The target is the damage-inducible protein DinB. The site is a patch of helices and adjoining loops, where hydrophobic side chains lie among charged ones and exposed backbone.

Target sequence: MFQGSMPQLMAAYNQWQNQQVYAAAAQLSAEQLQAERGAFFGSIQRTLDHILWGDLIWLSRFTGEKLVSSPASEPLFTDFAQLHEARIAMDQRILHWADGLTFEWLQEPITWTSQMYGFTQTIPRWVQVQHLFNHQTHHRGQVGTLLKQLGVDVGITDIPMLPMLNEV

The starting design is an 83-residue minibinder that meets this patch with its first two helices: SKKQLRLARLALTLYAAMYRVAEENGDKELMESSDRAFEAILRVGDPDAPVSVTLRSGGEEVEFSAENFEELAEKVSAWLDRK

Every structure here, and every gain, loss or tie, is computed rather than measured. Each candidate is compared with the template it is made from, meaning the best design so far. Mutations are always in the binder.

The first candidate, Gln4Glu, is predicted to be harmless. Near the start of helix 1, Gln4 lies against target Leu67 and Val68 and hydrogen bonds to the backbone of Lys66 and Val68. Glutamate has a similar shape and keeps all of this except the Lys66 bond, which seems dispensable. The starting design remains the template.

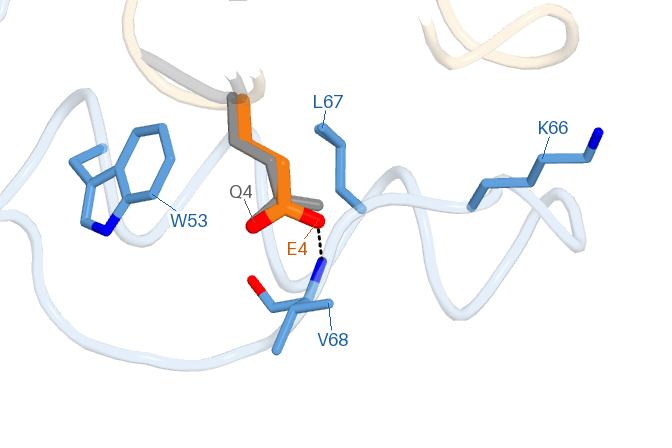
Gln4Glu, with the old side chain in gray, the new one in orange, and target Trp53, Lys66, Leu67 and Val68 in blue. In every panel, a dashed line is a polar contact in that particular model; some don't hold up in repeat predictions, and the text doesn't count them.

Ala8Phe + Ala16Val is predicted to bind far worse. In helix 1, Ala8 touches target Trp53, and phenylalanine reaches Leu56 and Leu76 too. Val16 settles against target Glu85 and Ala86, where alanine hardly reached the surface. However, binder Gln4 loses target Leu67, and binder Leu12 loses target Leu76. The ring may wedge the helix away, though neither mutation is tested alone.

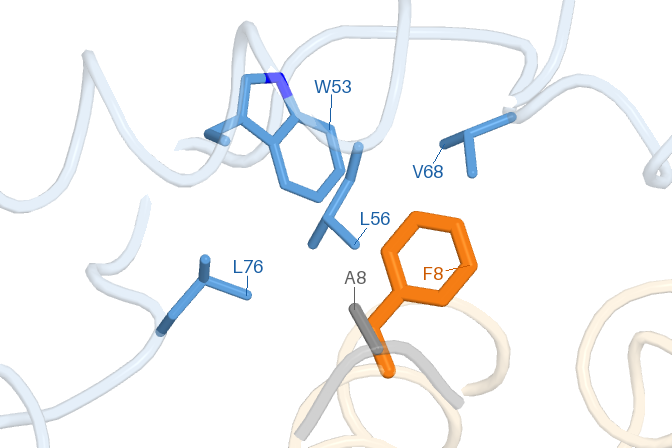
Ala8Phe beside target Trp53, Leu56, Val68 and Leu76.

Gln4Phe makes little predicted difference. The hydrogen bonds to the target loop disappear, and the ring lies on target Trp53, Ile57 and Leu67, while binder Leu5, Ala8 and Leu12 each lose some packing. The new hydrophobic contact may roughly offset those losses.

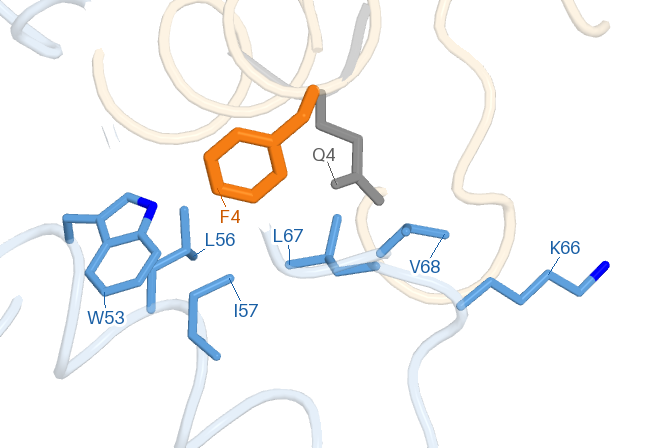
Gln4Phe with target Trp53, Ile57, Lys66, Leu67 and Val68.

Arg9Leu, also in helix 1, is predicted to be very harmful. Arg9 forms a salt bridge with target Glu74 and hydrogen bonds to the backbone of Pro75 and Leu76. Leucine can do neither. It nestles against target Leu56, Leu76 and Phe77, and the binder shifts on the surface, suggesting that a long, positively charged side chain helps position this helix.

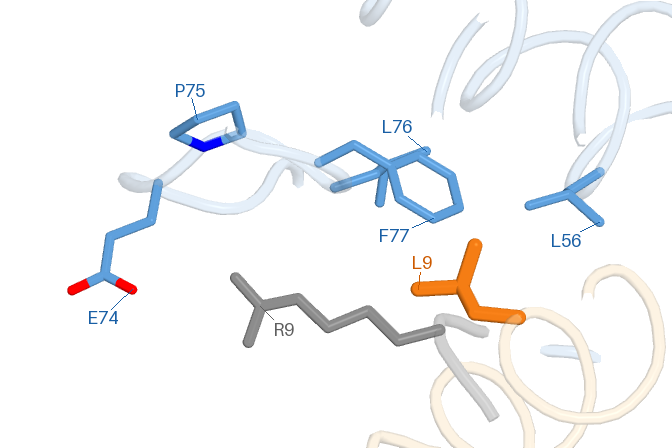
Arg9Leu with target Leu56 and the loop from Glu74 to Phe77.

With Leu5Phe + Arg9Lys, predicted binding stays about level. Phe5 keeps leucine's contacts with target Glu74 and Leu76 and adds Trp53 and Ala72. Lys9 still touches target Leu76 but lacks arginine's salt bridge and hydrogen bonds, so those bonds are not essential in every setting. The retained charge or the larger neighbor may compensate.

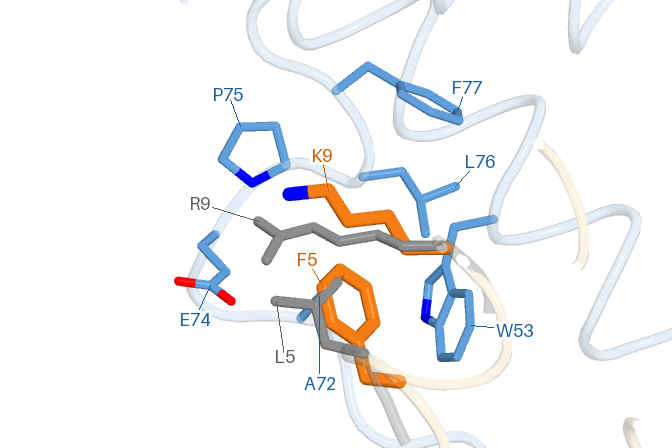
Leu5Phe + Arg9Lys near target Trp53, Ala72, Glu74 and Leu76.

Gln4Glu + Arg43Lys is predicted to be harmless. This time Glu4 hydrogen bonds to target Ser69 as well as the Val68 backbone. In helix 2, Lys43 rests on target Glu65 in place of arginine's bond to the Thr63 backbone. Both look like even trades at the edge of the site.

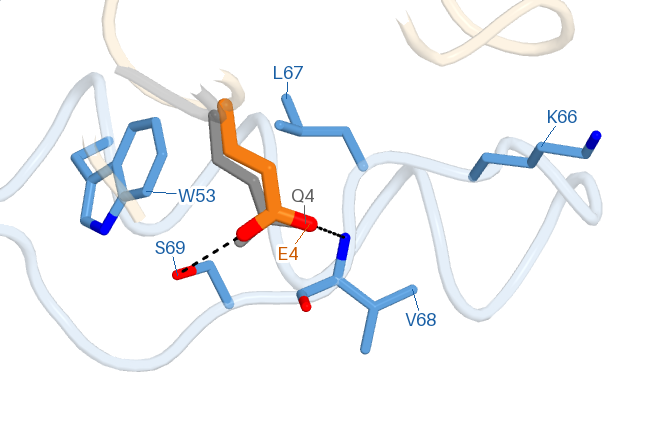
Gln4Glu beside target Trp53 and the loop from Lys66 to Ser69.

The Glu39Trp candidate is predicted to bind much worse. Glu39, in helix 2, pairs with the positive charge of target Arg93. Tryptophan gives up that salt bridge and spreads across target Leu56, Leu59, Ser60, Thr63, Glu65 and Arg93, while binder Gln4 and Ala8 lose contacts. The missing charge, the added bulk or both probably outweigh the extra surface covered.

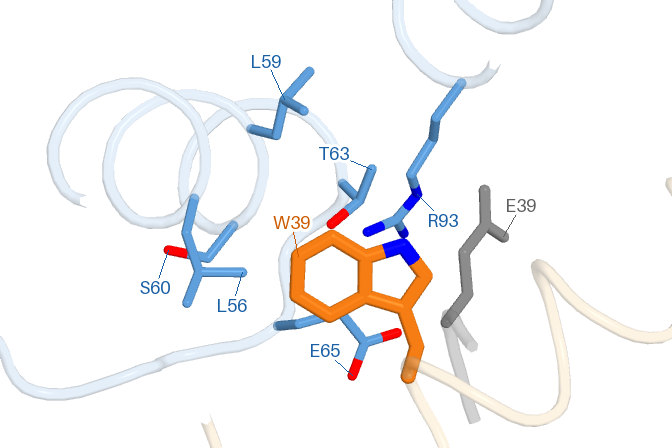
Glu39Trp among target Leu56, Leu59, Ser60, Thr63, Glu65 and Arg93.

For Arg43Asn, the prediction is essentially unchanged. The shorter side chain touches target Glu65 and drops the bond to the Thr63 backbone. Binder Arg9 also loses its salt bridge with target Glu74, another hint that this pairing alone is not decisive.

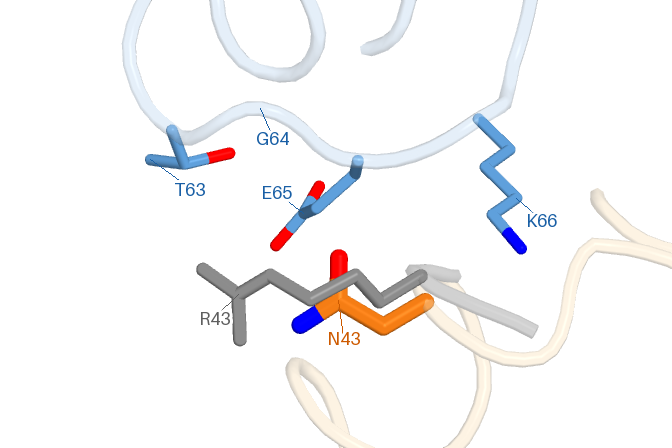
Arg43Asn next to target Thr63, Gly64, Glu65 and Lys66.

Arg43Ser is predicted to be harmless as well. Serine gives up the same backbone bond and only grazes target Lys66, so position 43 appears to contribute little. The template is still the starting design.

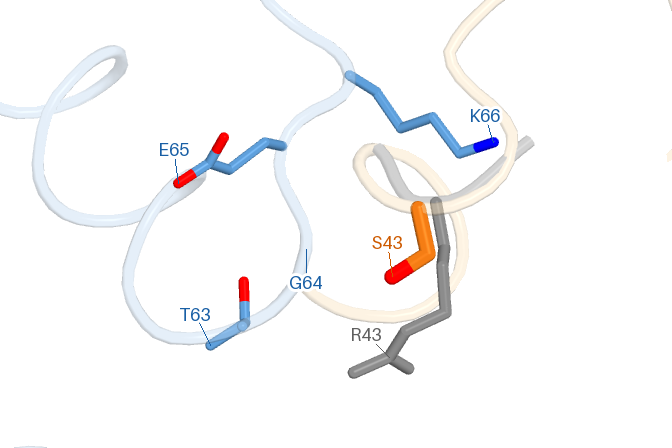
Arg43Ser with the target stretch from Thr63 to Lys66.

Asp35Phe, in helix 2, is predicted to be helpful. Aspartate hydrogen bonds to target His96, whereas phenylalanine lies across Gln92, Arg93 and His96. These residues are polar, but their carbon stems and flat groups offer a surface for an aromatic ring, which probably explains the gain. Binder Tyr15 also picks up a hydrogen bond to the backbone of target Ala89. This candidate becomes the template.

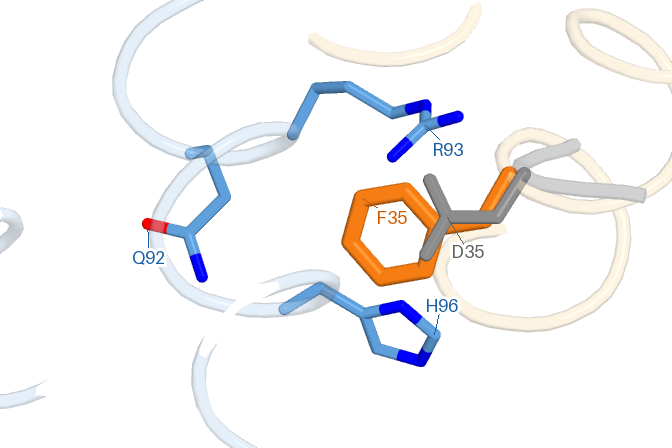
Asp35Phe with target Gln92, Arg93 and His96.

Tyr15Phe + Tyr19Val, both in helix 1, is predicted to bind better than that template. Phe15 stays on target Ala89 and Arg93 without tyrosine's backbone bond. Tyr19 covered target Ile88, Ala89 and Gln92, while valine touches only Ala89. Meanwhile, binder Leu12 reaches target Ala86, and binder Glu23 hydrogen bonds to target Gln92. Smaller side chains may let the helix sit more snugly, but the credit cannot be divided between them. Both join Phe35 in the template.

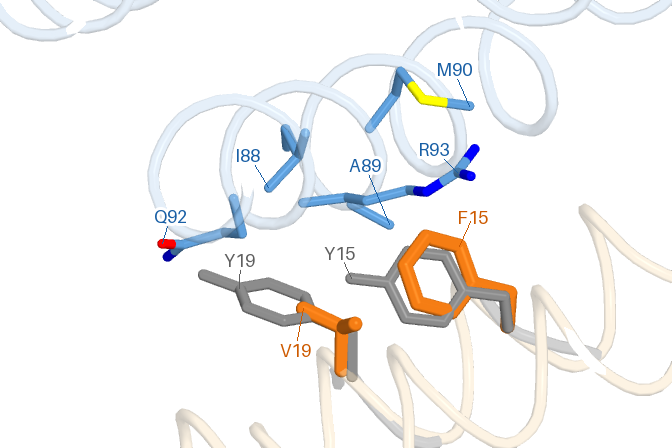
Tyr15Phe + Tyr19Val facing target Ile88, Ala89, Gln92 and Arg93.

Gln4Glu + Leu10Ile has a neutral predicted effect. Glu4 keeps target Val68 but loses Leu67 and the Lys66 backbone bond, again pointing to a tolerant position. Neither leucine nor isoleucine at position 10 of helix 1 makes lasting contact with DinB. The pair is not carried forward.

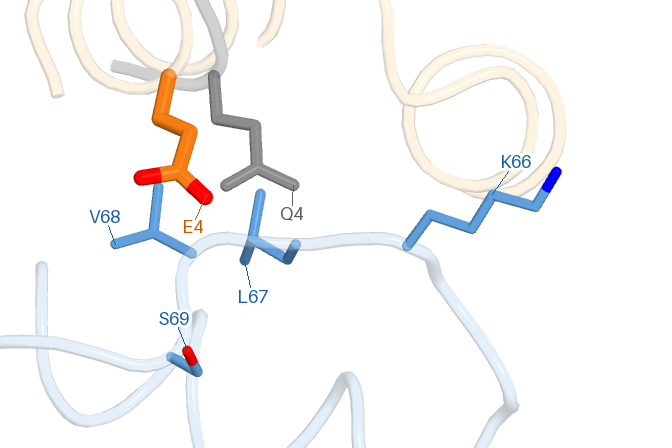
Gln4Glu alongside target Lys66, Leu67, Val68 and Ser69.

Leu5Val + Phe35Trp is predicted to be harmful. Val5 retains target Glu74 and Leu76 and adds Trp53 and Ala72, while Trp35 keeps target Arg93 and His96 but loses Gln92. Binder Leu12 also comes off target Ala86. The larger ring may fit less well, or the branched valine may suit the helix less, but the contacts do not settle which.

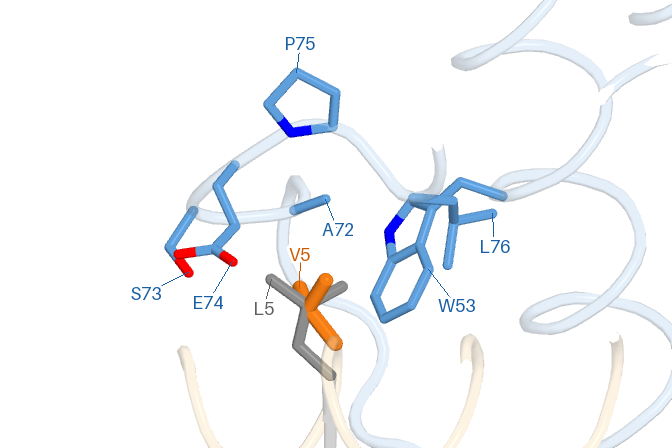
Leu5Val near target Trp53, Ala72, Glu74 and Leu76.

With Leu12Phe, the design is predicted to bind worse. From the middle of helix 1, Leu12 fills a hydrophobic hollow formed by target Leu52, Leu56, Leu76, Phe77 and Ala86. Phenylalanine trades Leu76 for target Met90, which binder Phe38 no longer touches. The ring seems to crowd a space that leucine already fits.

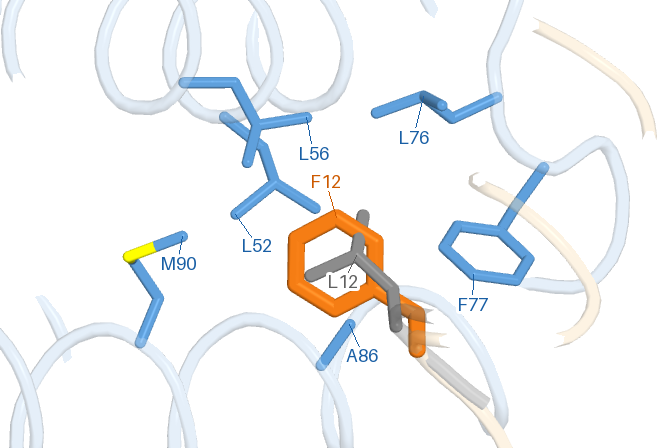
Leu12Phe among target Leu52, Leu56, Leu76, Phe77, Ala86 and Met90.

Leu12Gln is also predicted to be harmful. Glutamine hydrogen bonds to the backbone of target Ala86 but loses Leu52, Leu56 and Leu76, and the salt bridge between binder Glu39 and target Arg93 disappears. A polar amide is probably a poor replacement for hydrocarbon in this hollow. The template keeps Leu12.

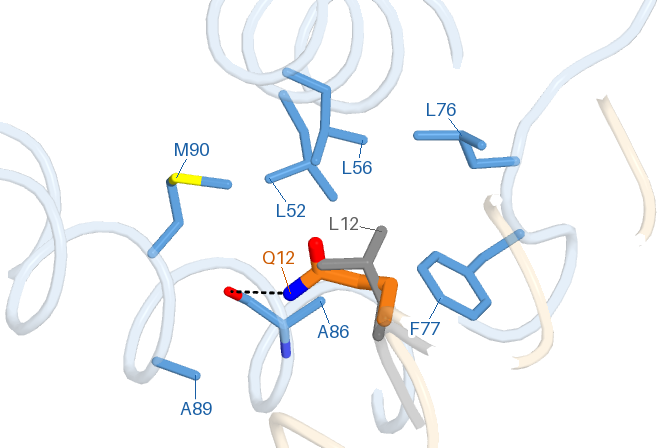
Leu12Gln with target Leu52, Leu56, Leu76, Phe77 and Ala86.

Val44Ala leaves predicted binding about where it was. This helix 2 valine only brushes target Lys66, and alanine makes no consistent contact, so there seems to be little to lose. The template is unchanged.

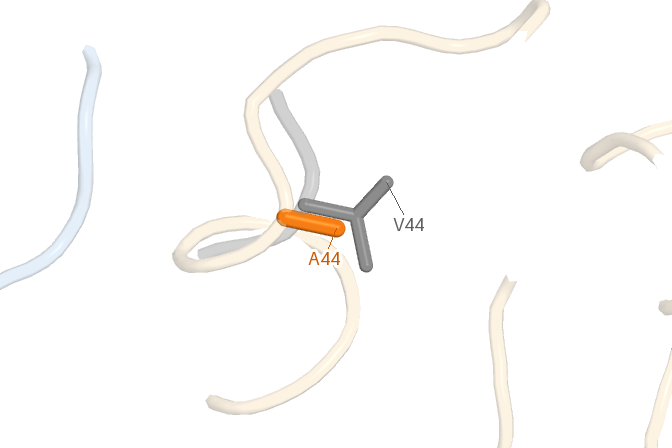
Val44Ala, with no target residue near enough to be drawn.

The best design overall carries Tyr15Phe + Tyr19Val + Asp35Phe and is predicted to bind far better than the start, with a confidently modelled interface.

Its sequence: SKKQLRLARLALTLFAAMVRVAEENGDKELMESSFRAFEAILRVGDPDAPVSVTLRSGGEEVEFSAENFEELAEKVSAWLDRK

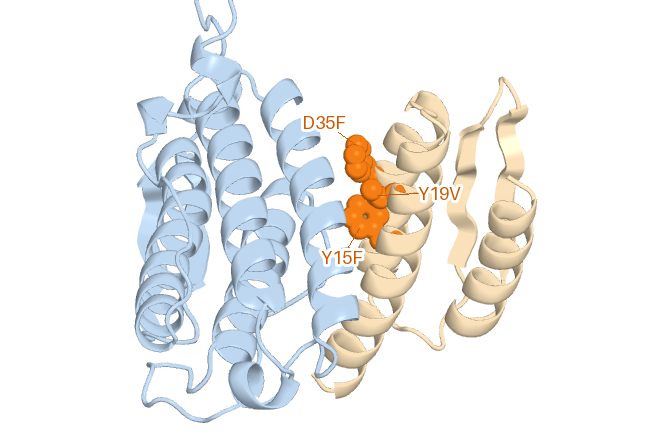
The final complex, with the target in pale blue, the binder in pale orange, and the side chains of Tyr15Phe + Tyr19Val + Asp35Phe as orange spheres.

Against this site, the predictions favor a closely fitted hydrophobic center with charged residues around it. Binder position 12 prefers leucine to either phenylalanine or glutamine. Position 35 favors phenylalanine over aspartate against target Gln92, Arg93 and His96, and binder Phe15 and Val19 together do better than two tyrosines around target Ala89. Binder Phe38 also sits in the center, on target Leu56, Met90 and Arg93, although no candidate varies it.

Around that center, the predictions favor keeping a long, positive side chain at binder position 9, beside the loop carrying target Leu76, and glutamate at position 39, opposite target Arg93. Binder positions 4 and 43 accept varied side chains. The things to avoid are hydrophobic replacements for the charges at 9 and 39, added bulk at 8 and 16 together, and valine at 5 combined with tryptophan at 35. Touching more of DinB does not by itself improve predicted binding.